# Varying a Minibinder Against a Universal Stress Protein

The target was a nucleotide-binding universal stress protein of the UspA family from Halobacteria, possibly represented here by one domain. Its binding site comprised a beta strand and the neighboring helices and loops.

Target sequence: MAIVAAIDDSDRAATVLAEAQTLAADLDEELHAIHVLERSELVEVLEKDVEGQDLTDNYEVQQVGENLVDRALDNSDPEPNISVRVGDPGTEIAAYADDEEARYVVIGGRQRSPTGKALFGSVTQDVIFDSPAPVINVAIE

Starting binder, 68 residues: SLEAISFDELAALVRANPREVVILGEIGGHRLSIARRFREPDDGVQEFLDAYQELREALLRRAARRAQ

The two are predicted to dock like this:
């Protein structure tokens, strides 16, 4: 099974990966990092329009994820399994969690008290709705 | 600080309303929430509770190590 950390291209990625790495070690599980590119972002990554293509194993797409992890982790041991998916973040994170039989999905986001209406950000809420695994939200302020 | 709710109290709450469970706390110096949506009454509720207990114990051990 795996601990799946969902990361984006933000300053928050380091916090999310650090917690997920610690949890994977605490629970003796493999660490996976997933980044989801929306299709509108692909033109900048590939400098061309690739509408409709399956890009899961594309070298330039994979490099986005590897560079993101390299920037976020100072000294990663163990290094995560890195995957980049293309599509809607909530949908793709939940699908990846199902594919890898994730034990937990770890996401960073704003968090409010249980008496508030919107406890989590929209991506986190979407993943909770679709994910087969429990979602751990790391509070980001 | 550590949350005072017992495992039995949490289990009762989850079984009474299995649609979505959110647990808020500050364990190991991080504000963490854990959530899962249950679609059916037997949709892995006991498996979730067992996983939560293991996670909680791991986080408490981490906090104890840092306090030494």

The binder's second strand paired with the target through backbone hydrogen bonds to Val135, Asn137 and Ala139. To one side lay the target's hydrophobic Phe120, Ile128 and Phe129. On the other, the binder's second helix met the target's Tyr104 and Pro134 and its acidic Glu19 and Asp26.

All structures and binding effects described here were computed and would need confirming by experiment. Each round made one mutation in the incumbent, the best binder so far.

## Round 1: Threonine at position 30

Threonine in place of His30, on the binder's second strand, reduced predicted binding. The histidine had only grazed the target's Glu19, yet the variant could not be placed reliably on the target. So slight a contact did not explain the loss, and the starting design was kept.

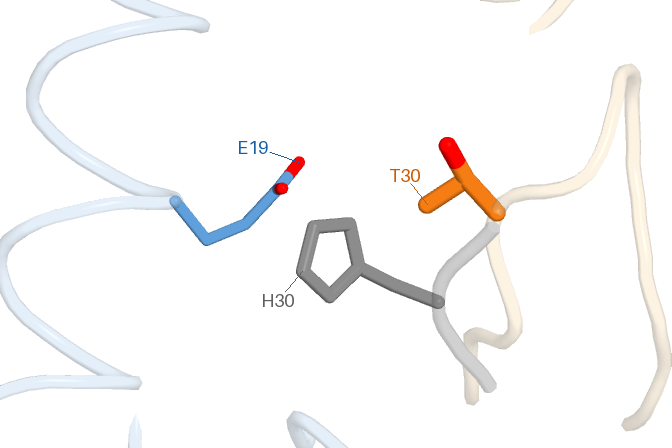
Threonine (orange) in place of His30 (gray), with the target's Glu19 (blue). The close-ups each come from a single predicted structure, whose polar contacts are dashed; only those that persist from model to model count as bonds in the text.

## Round 2: Valine at position 37

Valine in place of Arg37 lowered predicted affinity. From the loop after the second strand, arginine had rested against the target's Phe129. Valine, perhaps too short to reach that ring, left the binder's position uncertain and was discarded.

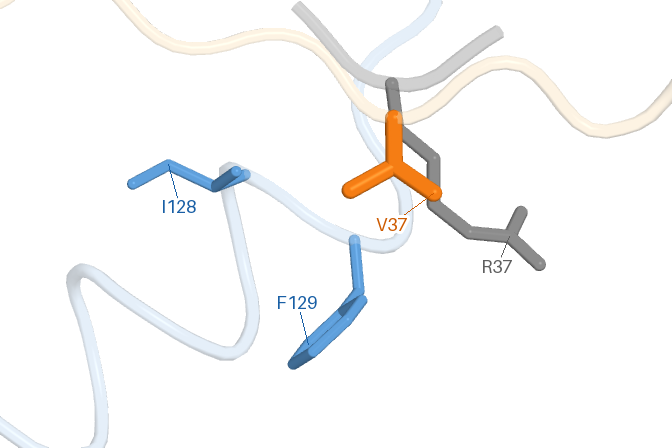
Valine in place of Arg37, with the target's Ile128 and Phe129.

## Round 3: Proline at position 24

Proline in place of Leu24, on the first strand, gave a large predicted gain, and this variant became the incumbent. Leucine had brushed the target's Gln111 and Pro114, whereas proline made no lasting contact. Elsewhere, binder Glu20 now met target Phe120 and binder His30 met target Thr15 and Val138, although binder Ile34 left target Ile136. Because proline restricts the backbone, the benefit may have come indirectly, through the binder's shape.

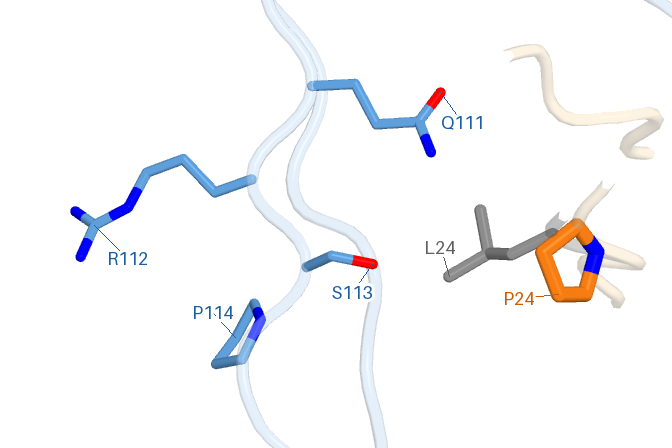
Proline in place of Leu24, with the target's Gln111 through Pro114.

## Round 4: Glutamate at position 33

Glutamate in place of Ser33 left predicted binding essentially unchanged. On the pairing strand, both residues hydrogen-bonded to the target's Gln111 and Asn137 backbone and lay against its Phe120. Glutamate added a bond to Asn137, but binder Arg31 lost one to the target's Gln111 backbone. These effects may have cancelled, and serine stayed.

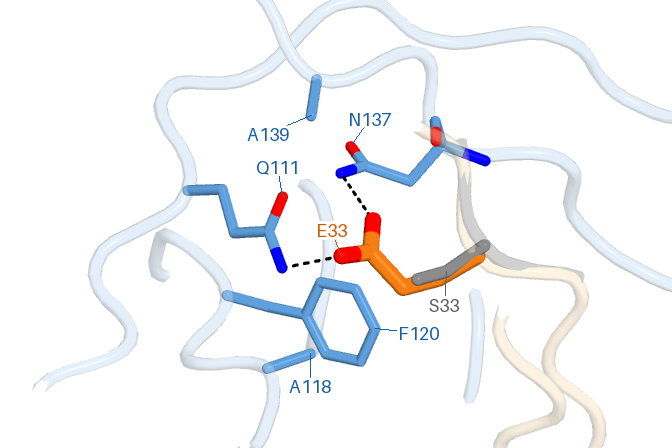
Glutamate in place of Ser33, with the target's Gln111, Phe120 and Asn137.

## Round 5: Leucine at position 37

With leucine in place of Arg37, predicted affinity was much lower. The incumbent's arginine lay across the target's Ile128 and Phe129 and hydrogen-bonded to the Phe129 backbone; the variant yielded no dependable complex. Like valine, leucine lacks arginine's reach and hydrogen-bond donors, which plausibly mattered here.

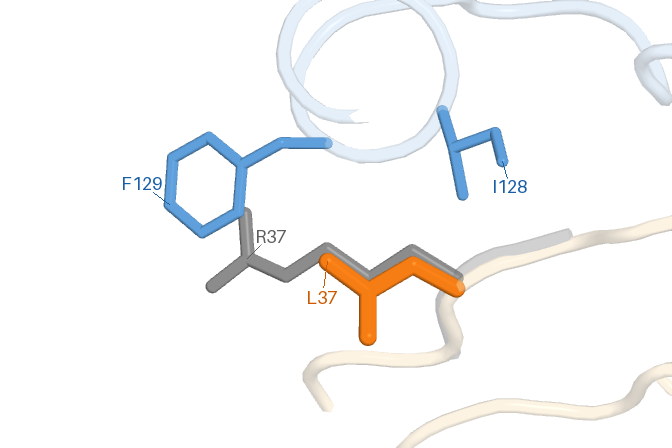
Leucine in place of Arg37, with the target's Ile128 and Phe129.

## Round 6: Tyrosine at position 35

Tyrosine in place of Ala35 caused a large predicted loss. This strand position kept its backbone bond to the target's Val135 and its contact with Ile128, and the ring also reached Phe120 and Asn137. However, binder Glu20 and Val22 lost target Phe120, and binder His30 lost target Val138. The ring appeared to crowd out existing packing, and alanine was retained.

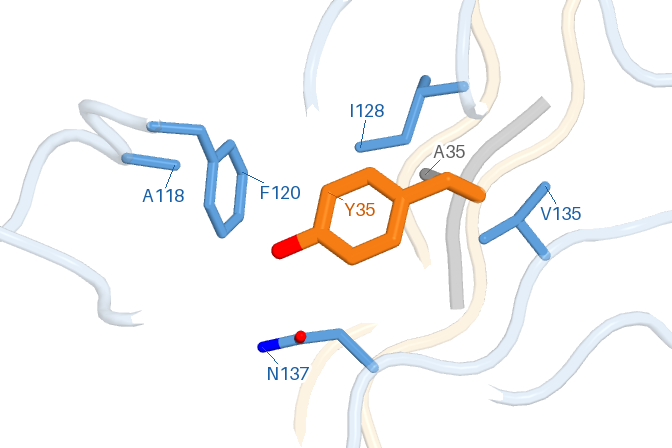
Tyrosine in place of Ala35, with the target's Phe120, Ile128, Val135 and Asn137.

## Round 7: Threonine at position 30

Threonine in place of His30, now in the binder carrying Pro24, improved predicted binding and was carried forward. Histidine had leaned on the target's Thr15 and Val138, while threonine only skimmed Val138 and Ala139. Binder Ile34 and Ala51 gained contact with target Tyr104, and Ile34 replaced binder Arg36 against target Pro134.

Threonine suits beta strands and may have helped seat this one. That alone could not explain the gain, since the same mutation lost in round 1: its effect depended on the residue at binder position 24.

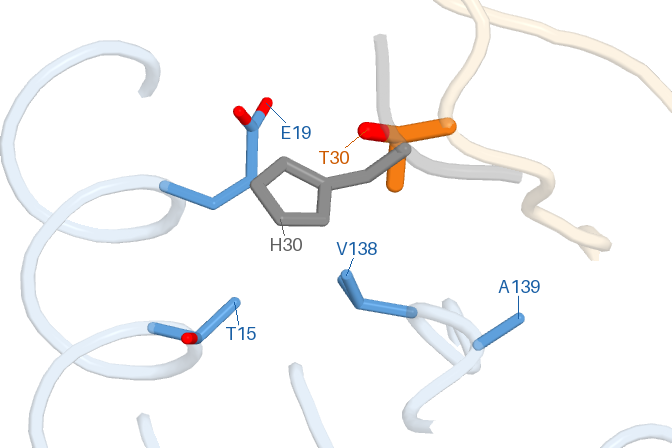
Threonine in place of His30, with the target's Thr15, Glu19, Val138 and Ala139.

## Round 8: Proline at position 33

Proline in place of Ser33 sharply reduced predicted binding, and no trustworthy bound arrangement emerged. Serine had bonded to the target's Gln111 and paired with its Asn137 backbone. Proline has neither a hydroxyl nor a backbone amide hydrogen, so it probably interrupted the strand pairing.

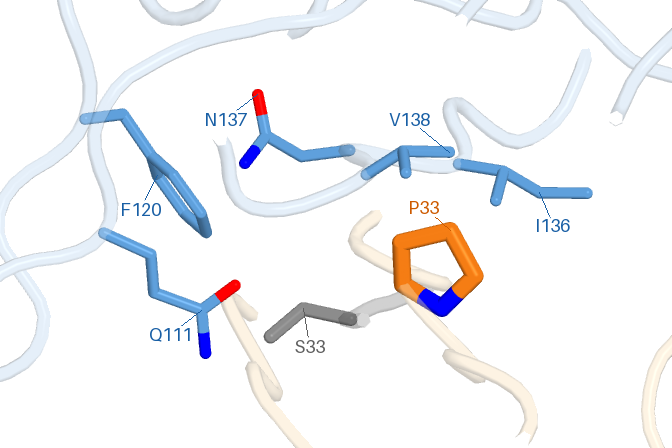
Proline in place of Ser33, overlaid on the incumbent's pose, with the target's Gln111, Phe120 and Asn137.

## Round 9: Arginine at position 20

Arginine in place of Glu20 left predicted affinity about the same. Glutamate, in a binder loop, had lightly touched the target's Phe120, Gln125 and Ile128. Arginine settled against Phe120 and bonded to the target's Ala118 backbone. The tolerated reversal suggested that charge mattered little here, and the incumbent stood.

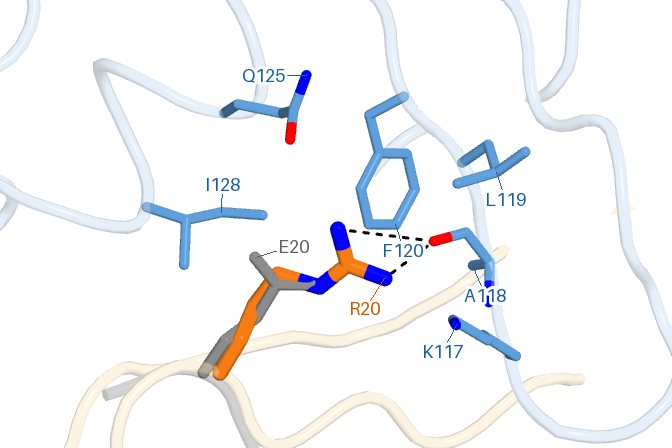
Arginine in place of Glu20, with the target's Ala118, Phe120, Gln125 and Ile128.

## Round 10: Alanine at position 31

Alanine in place of Arg31 produced a large predicted loss. The strand's backbone bond to target Ala139 survived, but arginine's salt bridge to target Glu141 and hydrogen bond to the Gln111 backbone disappeared. The binder shifted, and its Arg37 lost the bond to target Phe129. Arg31 therefore seemed to anchor one end of the strand.

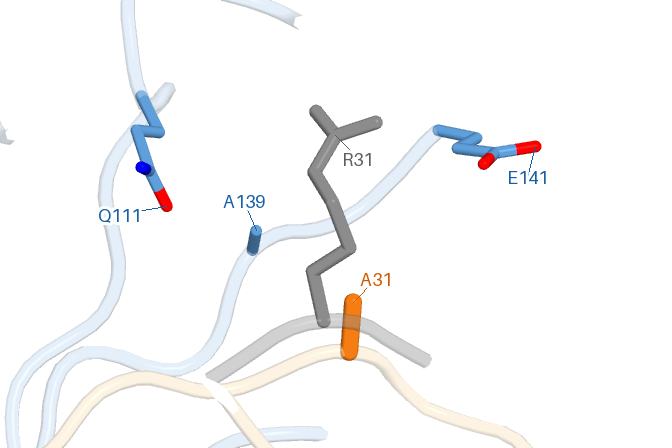
Alanine in place of Arg31, with the target's Gln111, Ala139 and Glu141.

## Round 11: Arginine at position 58

With arginine in place of Ala58, on the second helix, predicted binding was greatly reduced. Alanine had scarcely reached the target's Asp26 and Leu27. Arginine pressed on both, bonded to the Asp26 backbone and formed a salt bridge with target Asp28.

Binder Ala35 and Arg36 gained contact with target Phe120 and Pro134, respectively, but binder Ile34 and Ala51 lost their packing on target Tyr104, and Ile34 also left Pro134. The long side chain may have disturbed the helix's seating, outweighing its new bonds.

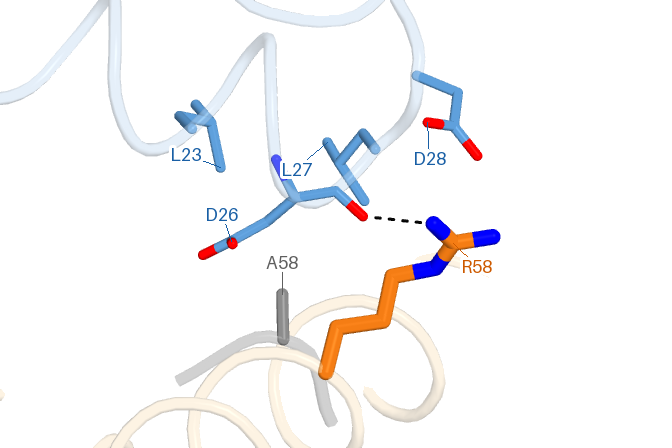
Arginine in place of Ala58, with the target's Leu23, Asp26, Leu27 and Asp28.

## Round 12: Lysine at position 58

Lysine in place of Ala58 lowered predicted affinity. It lay more fully against the target's Asp26 and Leu27 than alanine had, without arginine's polar bonds. The same contacts were gained and lost elsewhere as in round 11, again suggesting that a long, basic side chain fitted poorly. Alanine stayed.

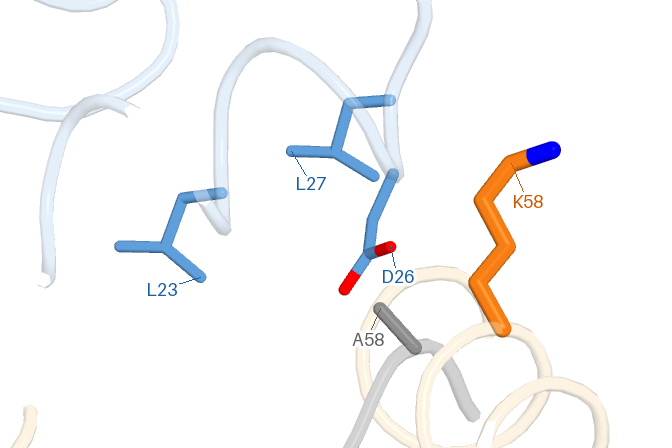
Lysine in place of Ala58, with the target's Leu23, Asp26 and Leu27.

## Round 13: Methionine at position 20

Methionine in place of Glu20 made no appreciable difference to predicted binding. Where glutamate had made glancing contacts, the flexible nonpolar chain spread over the target's Phe120, Gln125, Ile128 and Phe129. As with arginine, closer contact from this loop brought no evident benefit, and glutamate remained.

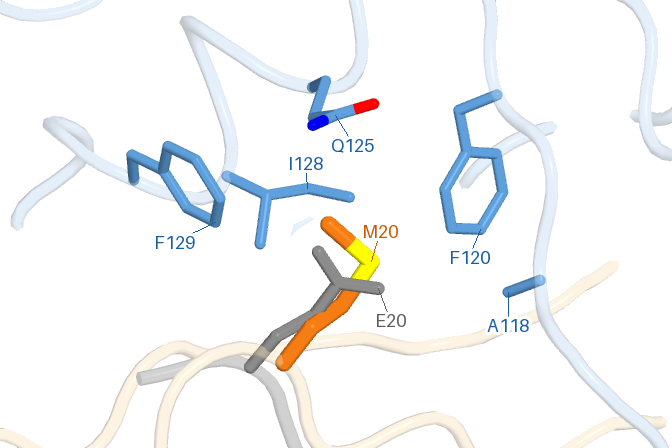
Methionine in place of Glu20, with the target's Phe120, Gln125, Ile128 and Phe129.

## Round 14: Valine at position 35

Valine in place of Ala35 brought a predicted loss. It preserved alanine's contacts with the target's Ile128 and Val135 and added Phe120, while binder Ala58 met target Asp26. Yet binder Ile34 left target Tyr104 and Pro134, and binder Arg37 lost its bond to target Phe129. Even modest extra bulk apparently unsettled the strand's neighboring contacts.

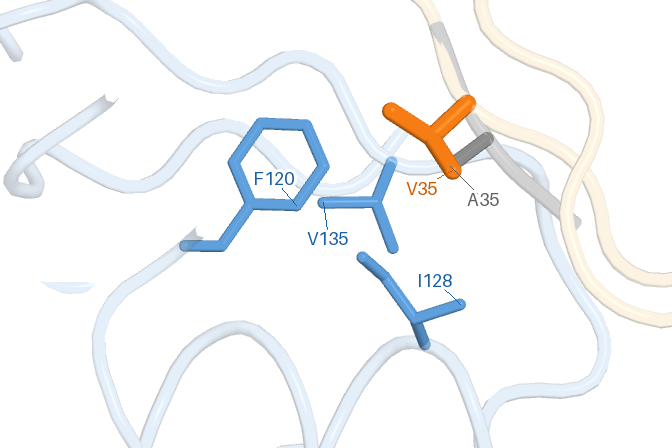
Valine in place of Ala35, with the target's Phe120, Ile128 and Val135.

## Round 15: Tyrosine at position 49

With tyrosine in place of Leu49, predicted affinity was higher, and the variant became the incumbent. Neither residue, on the second helix, touched the target consistently, although binder Leu32 gained contact with target Glu19. An effect on the binder's own packing was possible, but the contacts did not establish the cause.

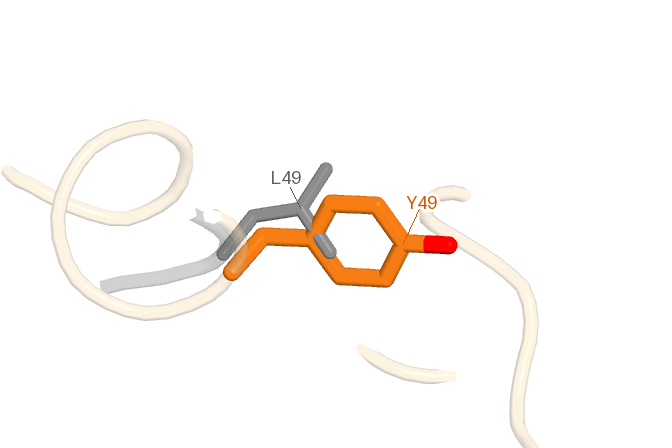
Tyrosine in place of Leu49, with no target residue near enough to be drawn.

## Round 16: Proline at position 35

Proline in place of Ala35 greatly reduced predicted binding and left the binder's placement unresolved. Alanine had touched the target's Ile128 and paired with its Val135 backbone. As at position 33, proline's ring and missing amide hydrogen probably disrupted the pairing.

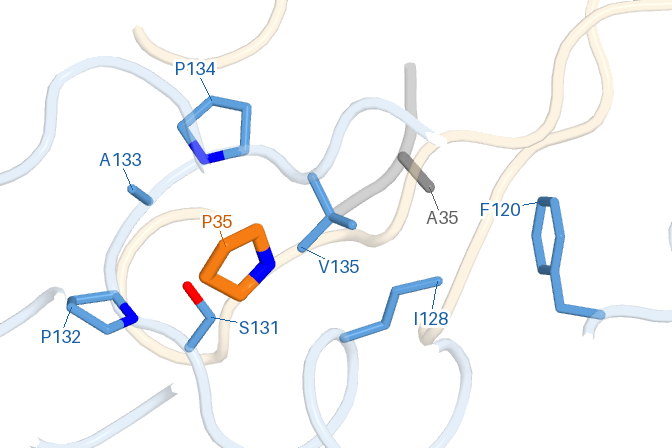
Proline in place of Ala35, overlaid on the incumbent's pose, with the target's Ile128, Pro134 and Val135.

## The final design and what the target favored

The best design carried proline in place of Leu24, threonine in place of His30 and tyrosine in place of Leu49. Its interface was modelled with confidence, and its predicted affinity was much higher than the starting binder's.

Final sequence: SLEAISFDELAALVRANPREVVIPGEIGGTRLSIARRFREPDDGVQEFYDAYQELREALLRRAARRAQ

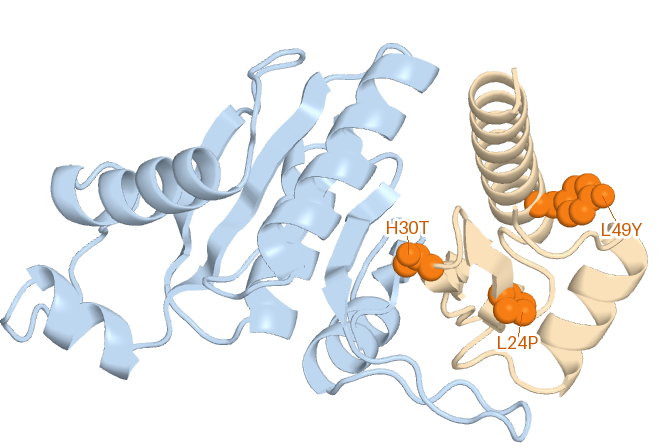
The final complex, with the target pale blue, the binder pale orange and the side chains that differ from the start as orange spheres.

The predictions favored a binder strand whose positions 31, 33 and 35 paired with the target's Ala139, Asn137 and Val135. Arginine was preferred at both ends, at 31 for target Glu141 and Gln111, and at 37 for target Ile128 and Phe129. Between them, position 33 accepted hydrogen-bonding serine or glutamate, and position 35 did best with small alanine.

Hydrophobic packing came from binder Val22 on target Phe120, and from binder Leu32, Ile34, Phe48, Ala51 and Leu55 around target Tyr104, Pro134 and Ile136. Salt bridges joined binder Glu54 to target Arg103, and binder Arg62 and Arg65 to the target's acidic helix. None of these positions was varied.

The predictions disfavored proline within the pairing strand, larger side chains at 35, long basic ones at 58, and shorter nonpolar replacements for Arg31 or Arg37. Extra contacts alone were a poor guide: the favored Pro24, Thr30 (once Pro24 was present) and Tyr49 touched the target little or not at all, and probably helped by positioning the residues that did.